# A nanobody against ribosomal-protein-alanine N-acetyltransferase

The target, bacterial ribosomal-protein-alanine N-acetyltransferase: MGYKLDKDEIKNGYTTEAVKRGIDIIFNDFKLHRIEANIMPKNKPSLKVVEKLGFYNEGIAYKYLKINGKWEDHIHMVLLNDKV

The starting nanobody, numbered sequentially along the chain: QVQLVESGGGLVQPGGSLRLSCAASGSTFDVSVMGWYRQAPGKQRELVAHIDNDGDPDYADSVKGRFTISRDNAKNTVYLQMNSLKPEDTAVYYCNERGFMPLRGAPIAFLISDSWGQGTQVTVSS

The predicted pose of the binder on its target:
Amino acid sequence: MGYKLDKDEIKNGYTTEAVKRGIDIIFNDFKLHRIEANIMPKNKPSLKVVEKLGFYNEGIAYKYLKINGKWEDHIHMVLLNDKV
Amino acid sequence: QVQLVESGGGLVQPGGSLRLSCAASGSTFDVSVMGWYRQAPGKQRELVAHIDNDGDPDYADSVKGRFTISRDNAKNTVYLQMNSLKPEDTAVYYCNERGFMPLRGAPIAFLISDSWGQGTQVTVSS
């Protein structure tokens, strides 16, 4: 099973809470100091969600992940955990 | 923590072949993108080929038709078959693994692993 998501889950505003849960898992359960969300430039709703949660843009990776049969560019959006 | 060990490099004549292997341990290999990169002296590291979780590859233009990337998930190993080698293929070849945690209910996956091997030298020379 890959990391694909159902489009209908995106449209219901569920995304912000899911991202917060993912942050909690990575920072508190995995004890990591850095999260990188890799988001296609055209996926503006996801970019806005992570920006609102304090992620910042660290650059672009060309042909980073294959989405629907095509290798797509992604923006590296980063959040740091200063407490670890 | 993912550990990557490359093997299969060496000295070969132009037109020859080599097969590189990269064994991963501690890997989230089932949800990952594996890749081969290379770096010649004085040059930046460049992508050679990468292969997604479903086994679908992509290649740098300079190696298309000559190199083949493949993965064996049962052995946690990725391979690079290099045919018709040229002197310009001379470089240290590095294996890379990017592992992801998808988020349930969001169109976002977090990068949780971005690991590199120590590299294996490939020299193509008469």

Every structure and effect described here was predicted by computer, and no binding was measured.

## The Trp71 surface and the CDR3 loop

The first variant made two replacements in the nanobody, Val33→Ile in CDR1 and His50→Met in CDR2. Computed binding went down. Both original side chains had rested against the target's Trp71, and without them no reliable pose emerged. The fit around that broad ring may be sensitive to shape. The starting sequence remained the working design.

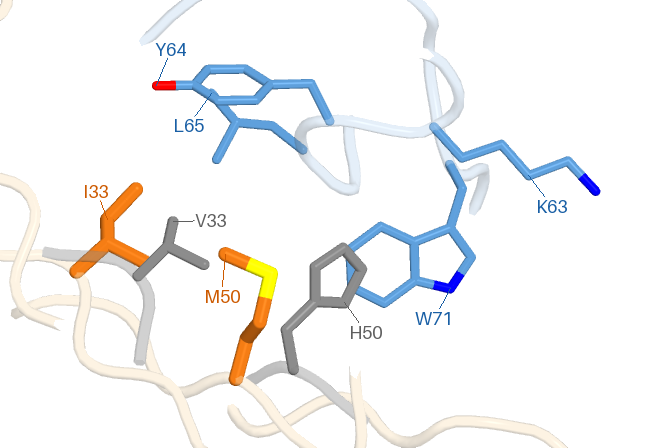
Val33→Ile and His50→Met near target Lys63, Tyr64, Leu65 and Trp71, with old side chains gray, new ones orange and target residues blue. Here and below, any dashes link polar atoms that lie close in one sampled model; only those that persist from model to model count as bonds in the text.

With Phe29→Tyr in CDR1 and Gly105→Tyr in CDR3, computed binding went up sharply. Gly105 had only grazed the target, whereas Tyr105 lay against target Glu9 and Tyr14, plausibly burying surface that glycine could not reach. Binder Asp52 also gained a hydrogen bond to the backbone of target Met1, and binder Met101 reached target Ile25. Position 29 made no stable contact in either form, although its contribution could not be separated. Both tyrosines entered the working design.

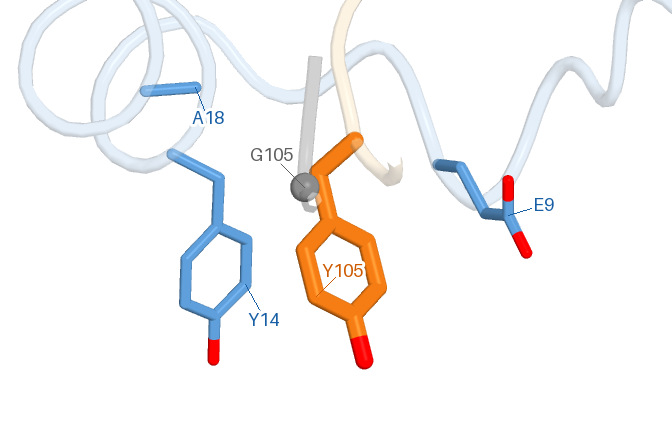
Gly105→Tyr beside target Glu9, Tyr14 and Ala18.

His50→Ile and Ile51→Leu, both in CDR2, sent computed binding far down and left the placement uncertain. His50 had hydrogen-bonded to the backbone of target Lys63 while touching Trp71, which Ile51 merely brushed. Isoleucine's side chain, like methionine's, cannot replace that bond, a possible reason why both variants lacking His50 lost ground.

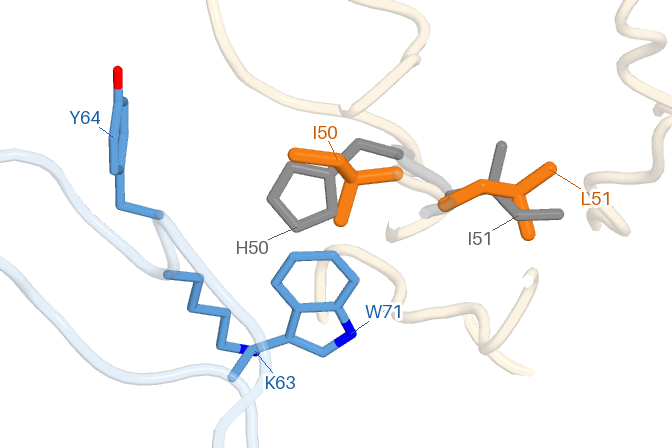
His50→Ile and Ile51→Leu near target Lys63, Tyr64 and Trp71.

Ile51→Met with Pro107→Val left computed binding about the same, and the pair was not kept. Position 51 stayed at the fringe of target Trp71. In CDR3, Pro107 had touched target Leu5 and made a backbone hydrogen bond to Tyr3. Val107 kept Leu5, added Glu9, Gly13 and Tyr14, and bonded through its backbone to Tyr14 and Asn43. However, binder Leu103 lost target Ala18 and Val19, so the loop seemed to trade one foothold for another.

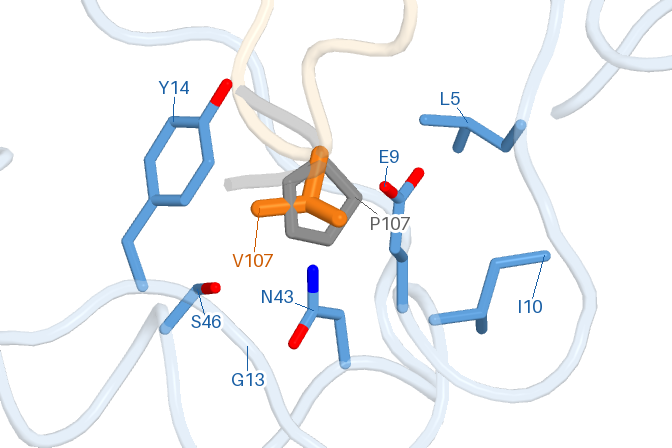
Pro107→Val among target Leu5, Glu9, Gly13, Tyr14 and Asn43.

## The hydrophobic strand and its surroundings

Computed binding went down steeply after Pro57→Ala and Ile108→Lys. Ile108 had nestled against Ala37 and Ile39 on a target strand and Ser46 on a helix, while Pro57 only skimmed Trp71. The variant could not be placed with confidence. Burying a charge on this largely nonpolar patch would be costly, though losing the proline might also have loosened CDR2.

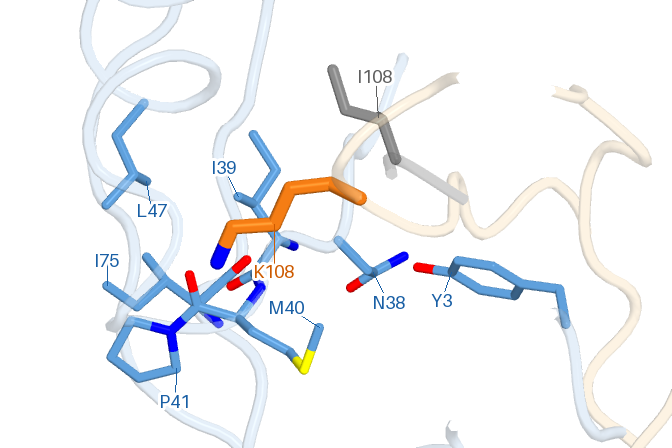
Ile108→Lys, laid onto the earlier pose, near target Asn38, Ile39 and Met40.

The next variant combined Tyr105→Met and Phe110→Ser, and computed binding again went a long way down. Phe110 had bridged Gly22 and Ile26 on a target helix and Ile35 and Ala37 on the strand. A small, polar serine would probably leave that space unfilled. The ring that met target Glu9 and Tyr14 was removed too, and no dependable pose remained.

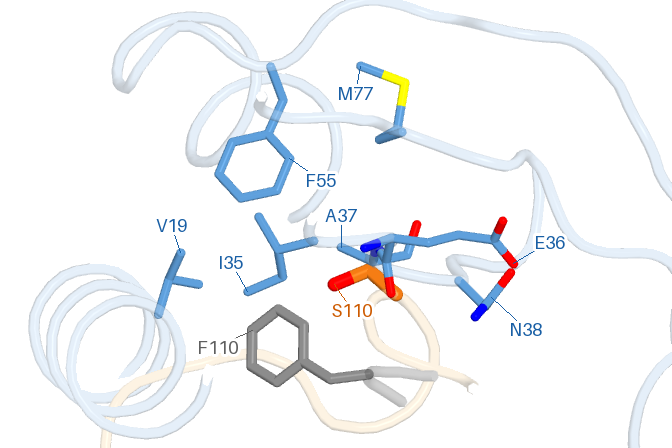
Phe110→Ser, laid onto the earlier pose, near target Val19, Ile35 and Ala37.

Pro57→Leu with Arg104→Asn brought a large drop in computed binding and no settled pose. The old contacts did not explain it, since Pro57 had only brushed target Trp71 and Arg104 only Glu9. Either residue might instead help shape its loop.

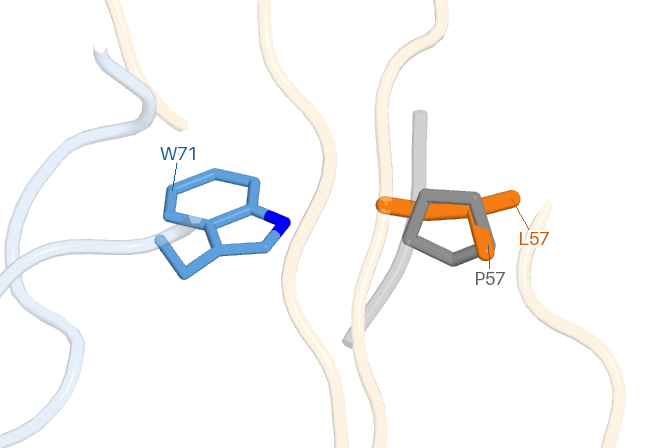
Pro57→Leu beside target Trp71.

Under Pro107→Glu and Ile108→Thr, computed binding held roughly steady. Glu107 exchanged proline's contacts for a hydrogen bond to target Asn43. Thr108, branched like isoleucine, retained target Ala37 and Ile39 but not Ser46. Binder Tyr105 and Ala106 gained backbone hydrogen bonds to target Thr15 and Ser46, respectively, while binder Asp52 moved from Met1 to Lys66. Gains and losses apparently balanced, and the working design was unchanged.

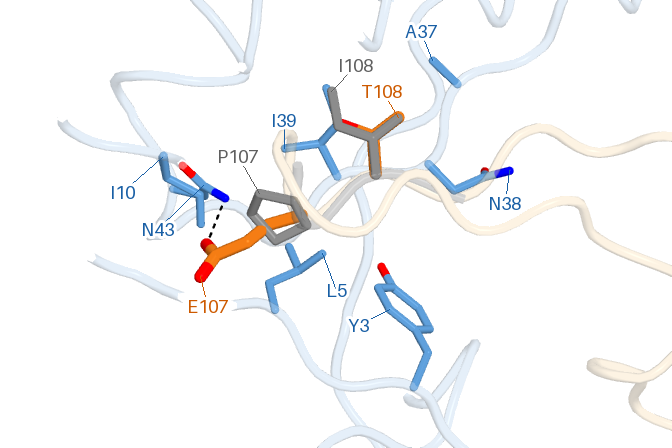
Pro107→Glu and Ile108→Thr near target Tyr3, Leu5, Ala37, Ile39 and Asn43.

Asp52→Tyr and Ile108→Val drove computed binding down heavily. Asp52 had sat against target Met1 and Trp71, hydrogen-bonding to the Met1 backbone, and the new complex was too uncertain to read. Because the valine-sized threonine had been tolerated at 108, the bulky, uncharged tyrosine was the likelier cause.

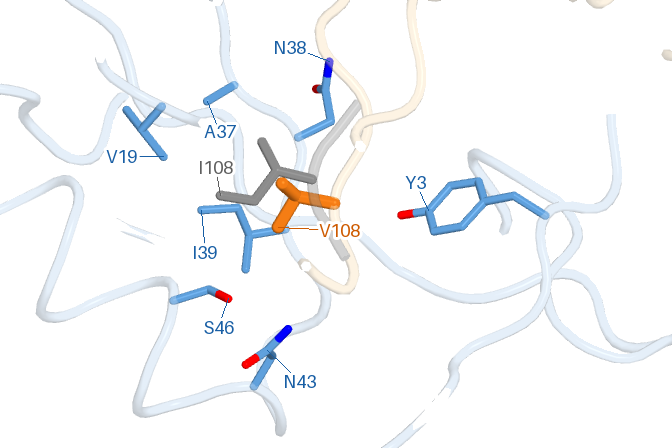
Ile108→Val, laid onto the earlier pose, near target Ala37, Ile39 and Ser46.

For Asn53→Thr with Ile112→Gln, computed binding went down by a wide margin, with no trustworthy pose. Asn53 had hardly met target Met1, but Ile112 had covered Ile26 and Phe30 on the helix. A polar amide would be expected to suit those oily side chains poorly.

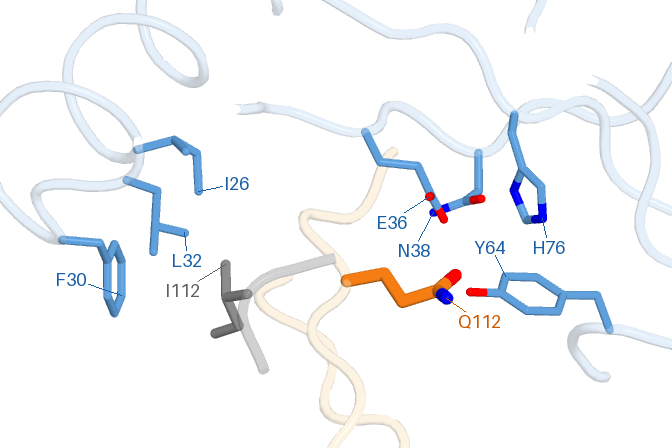
Ile112→Gln, laid onto the earlier pose, near target Ile26, Phe30 and Leu32.

Arg104→Asp and Leu111→Phe took computed binding far down as well, leaving the pose unresolved. Leu111 had lain against target Glu36 and paired with it backbone to backbone, an arrangement that a bulkier ring might disturb. Aspartate at 104 might also be repelled by target Glu9, which the arginine had grazed.

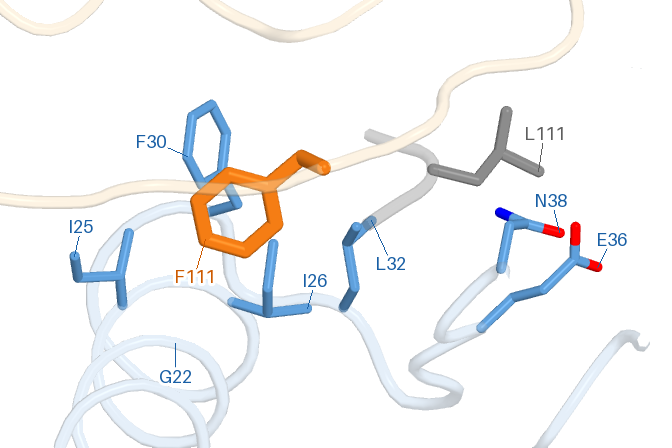
Leu111→Phe, laid onto the earlier pose, near target Ile26, Leu32, Glu36 and Asn38.

## The lysines beside Trp71

Val31→Thr with Asp56→Ser made little difference to computed binding and was not carried forward. Thr31 touched target Met1 more lightly than valine had, while binder Asn53 moved closer to Met1. Ser56 replaced the salt bridge to target Lys66 with a hydrogen bond, suggesting that a neutral polar partner could serve there.

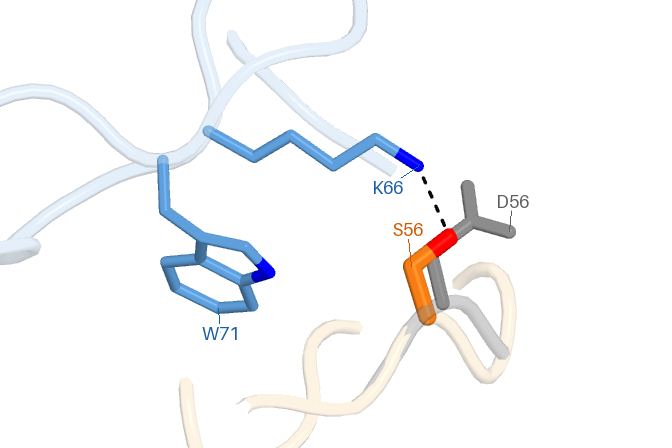
Asp56→Ser beside target Lys66 and Trp71.

Computed binding went up with Asp58→Ile and Pro107→Glu. Ile58 gave up the salt bridge to target Lys63 but still leaned on that lysine and Trp71. Glu107 left target Tyr3 and Leu5 for a salt bridge with Lys11, and binder Asp54 formed another with Lys66. Binder Asp52 lost Met1, and Tyr105 lost Glu9. The new charge pairs may have outweighed the losses, but Glu107 had brought no gain alongside Thr108, so it could not take sole credit. This variant became the working design.

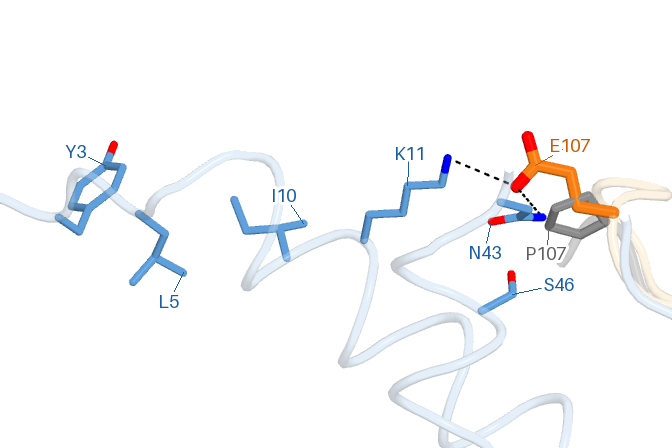
Pro107→Glu near target Tyr3, Leu5, Lys11 and Asn43.

## Anchors on both sides of the interface

Phe110→Tyr and Leu111→Gly pushed computed binding sharply down, and no convincing pose was found. Phe110 had been surrounded by target Val19, Gly22, Ile26, Ile35 and Ala37, where an added hydroxyl would probably lack a partner. Glycine also removed the side chain that met target Glu36 and may have made the backbone pairing there too flexible.

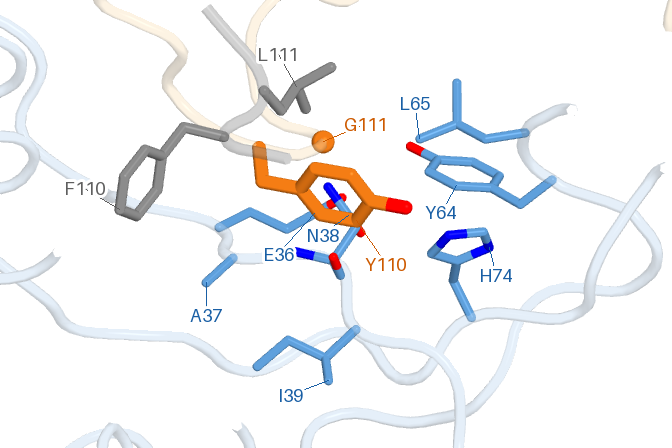
Phe110→Tyr and Leu111→Gly, laid onto the earlier pose, near target Glu36, Ala37 and Asn38.

After Asp52→Gly and Arg98→Thr, computed binding went down greatly. In the working design, Asp52 touched target Trp71 and formed a salt bridge with Lys66, while Arg98 lay against Tyr64. Shortening both side chains plausibly weakened the hold on this strand, and the nanobody's position became uncertain.

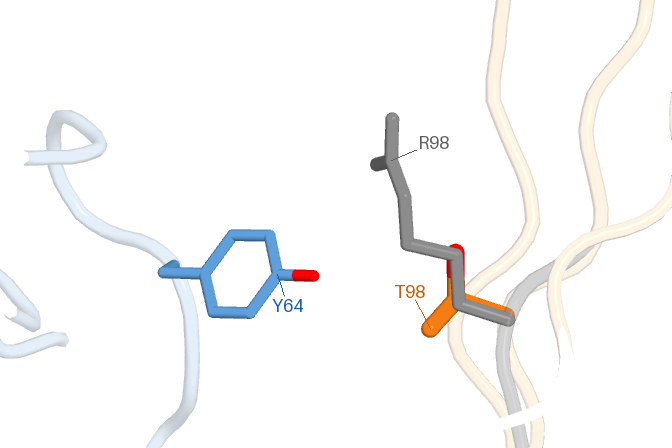
Arg98→Thr, laid onto the earlier pose, beside target Tyr64.

Pairing Asp52→Tyr with Tyr105→Gln caused a steep fall in computed binding. Tyr52 still touched target Lys66 and Trp71 but could not form the salt bridge. Gln105 made no lasting contact, although Tyr105 had by then only grazed target Tyr14. All three variants lacking Asp52 had lost heavily, which suggested that the small acid mattered, though it was never replaced alone.

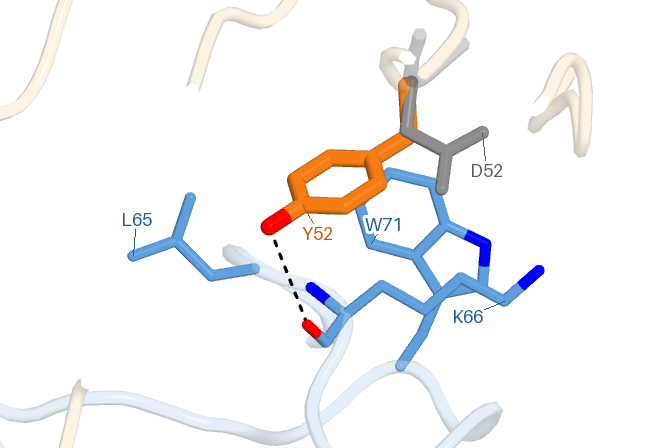
Asp52→Tyr near target Leu65, Lys66 and Trp71.

With Phe100→Leu and Phe110→Leu, computed binding went down, though less drastically. Leu100 kept target Tyr64 but lost Leu65. Leu110 kept Gly22, Ile26, Ile35 and Ala37 but lost Val19. Binder Met101 also slipped off target Ile26, while Arg98 gained a hydrogen bond to the Tyr64 backbone. Leucine seemed to offer suitable chemistry with too little reach.

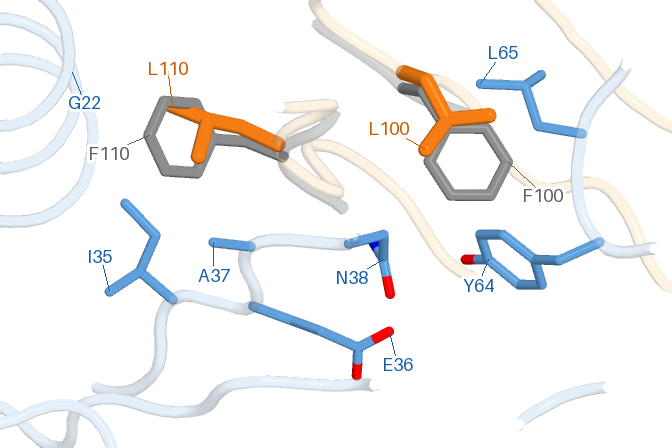
Phe100→Leu and Phe110→Leu near target Gly22, Ile35, Ala37, Tyr64 and Leu65.

Leu103→Met with Phe110→Arg sent computed binding far down, without a credible pose. Leu103 had covered target Ala18 and Val19, a role methionine might plausibly fill. The likelier difficulty was arginine's charge in the nonpolar space that Phe110 had occupied.

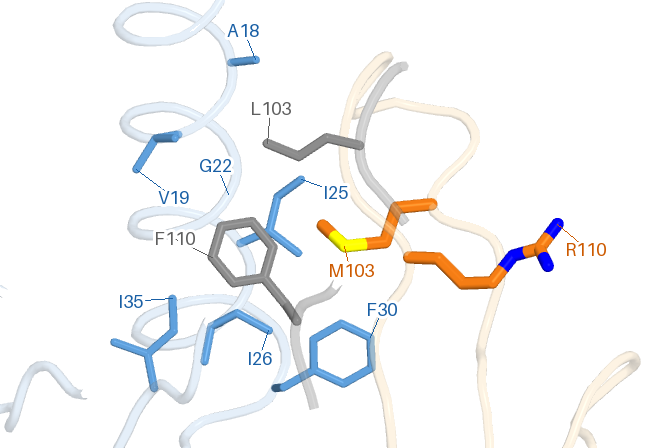
Leu103→Met and Phe110→Arg, laid onto the earlier pose, near target Ala18, Val19, Gly22, Ile26 and Ile35.

Ile58→Asp together with Gly99→Gln moved computed binding up. The returning Asp58 restored the salt bridge to target Lys63 and kept Trp71, and binder Tyr29 now reached target Phe30. Position 99 had no stable contact before or after, so any benefit from glutamine was presumably indirect, perhaps through stiffening CDR3. Both replacements were kept.

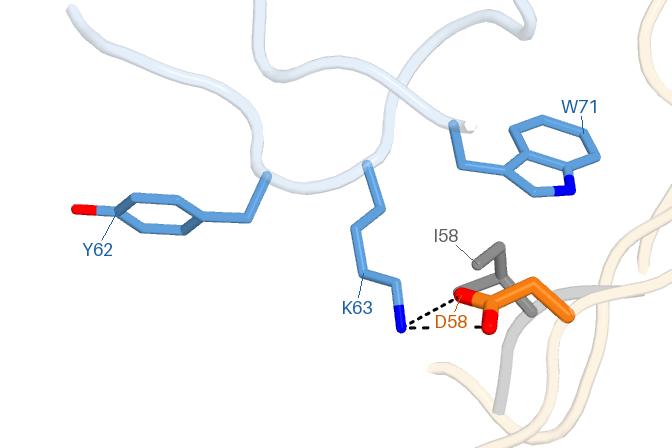
Ile58→Asp near target Tyr62, Lys63 and Trp71.

## What the target asks of a binder

That last variant was the best overall, with computed binding far above the start and a confidently modelled interface. It carried Phe29→Tyr, Gly99→Gln, Gly105→Tyr and Pro107→Glu.

Its sequence: QVQLVESGGGLVQPGGSLRLSCAASGSTYDVSVMGWYRQAPGKQRELVAHIDNDGDPDYADSVKGRFTISRDNAKNTVYLQMNSLKPEDTAVYYCNERQFMPLRYAEIAFLISDSWGQGTQVTVSS

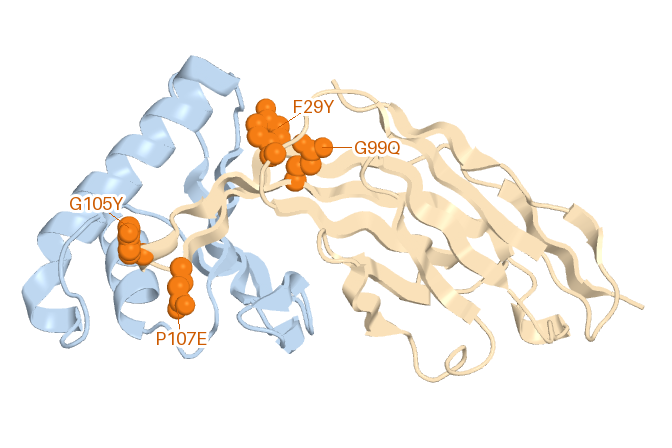
The final complex, with the target pale blue, the binder pale orange and side chains that differ from the start as orange spheres.

The predictions favored a hydrophobic CDR3 spread across the target's helix and strand. Phe110 suited the space among target Val19, Ile26, Ile35 and Ala37, supported by nonpolar Met101, Leu103 and Ile112 along the helix and a branched residue at 108 against Ala37 and Ile39. Binder Ala109 and Leu111 paired their backbones with target Asn38 and Glu36. Tyr105 and Glu107 arrived in improved variants, but their contacts shifted, with Glu107 ending against target Met40, so their roles were less certain.

Around target Trp71, the predictions favored Val33 and His50, with Arg98 and aromatic Phe100 against Tyr64. Small acidic or polar side chains at 52, 56 and 58 suited target Lys66 and Lys63, although isoleucine was also accommodated at 58.

The predictions argued against charge at 108 or 110, polar side chains at 110 or 112, and replacing His50, Asp52 or Leu111. Even the lightly contacting Pro57 and Arg104 appeared worth keeping. Because every variant changed two residues, each of these preferences remained an inference.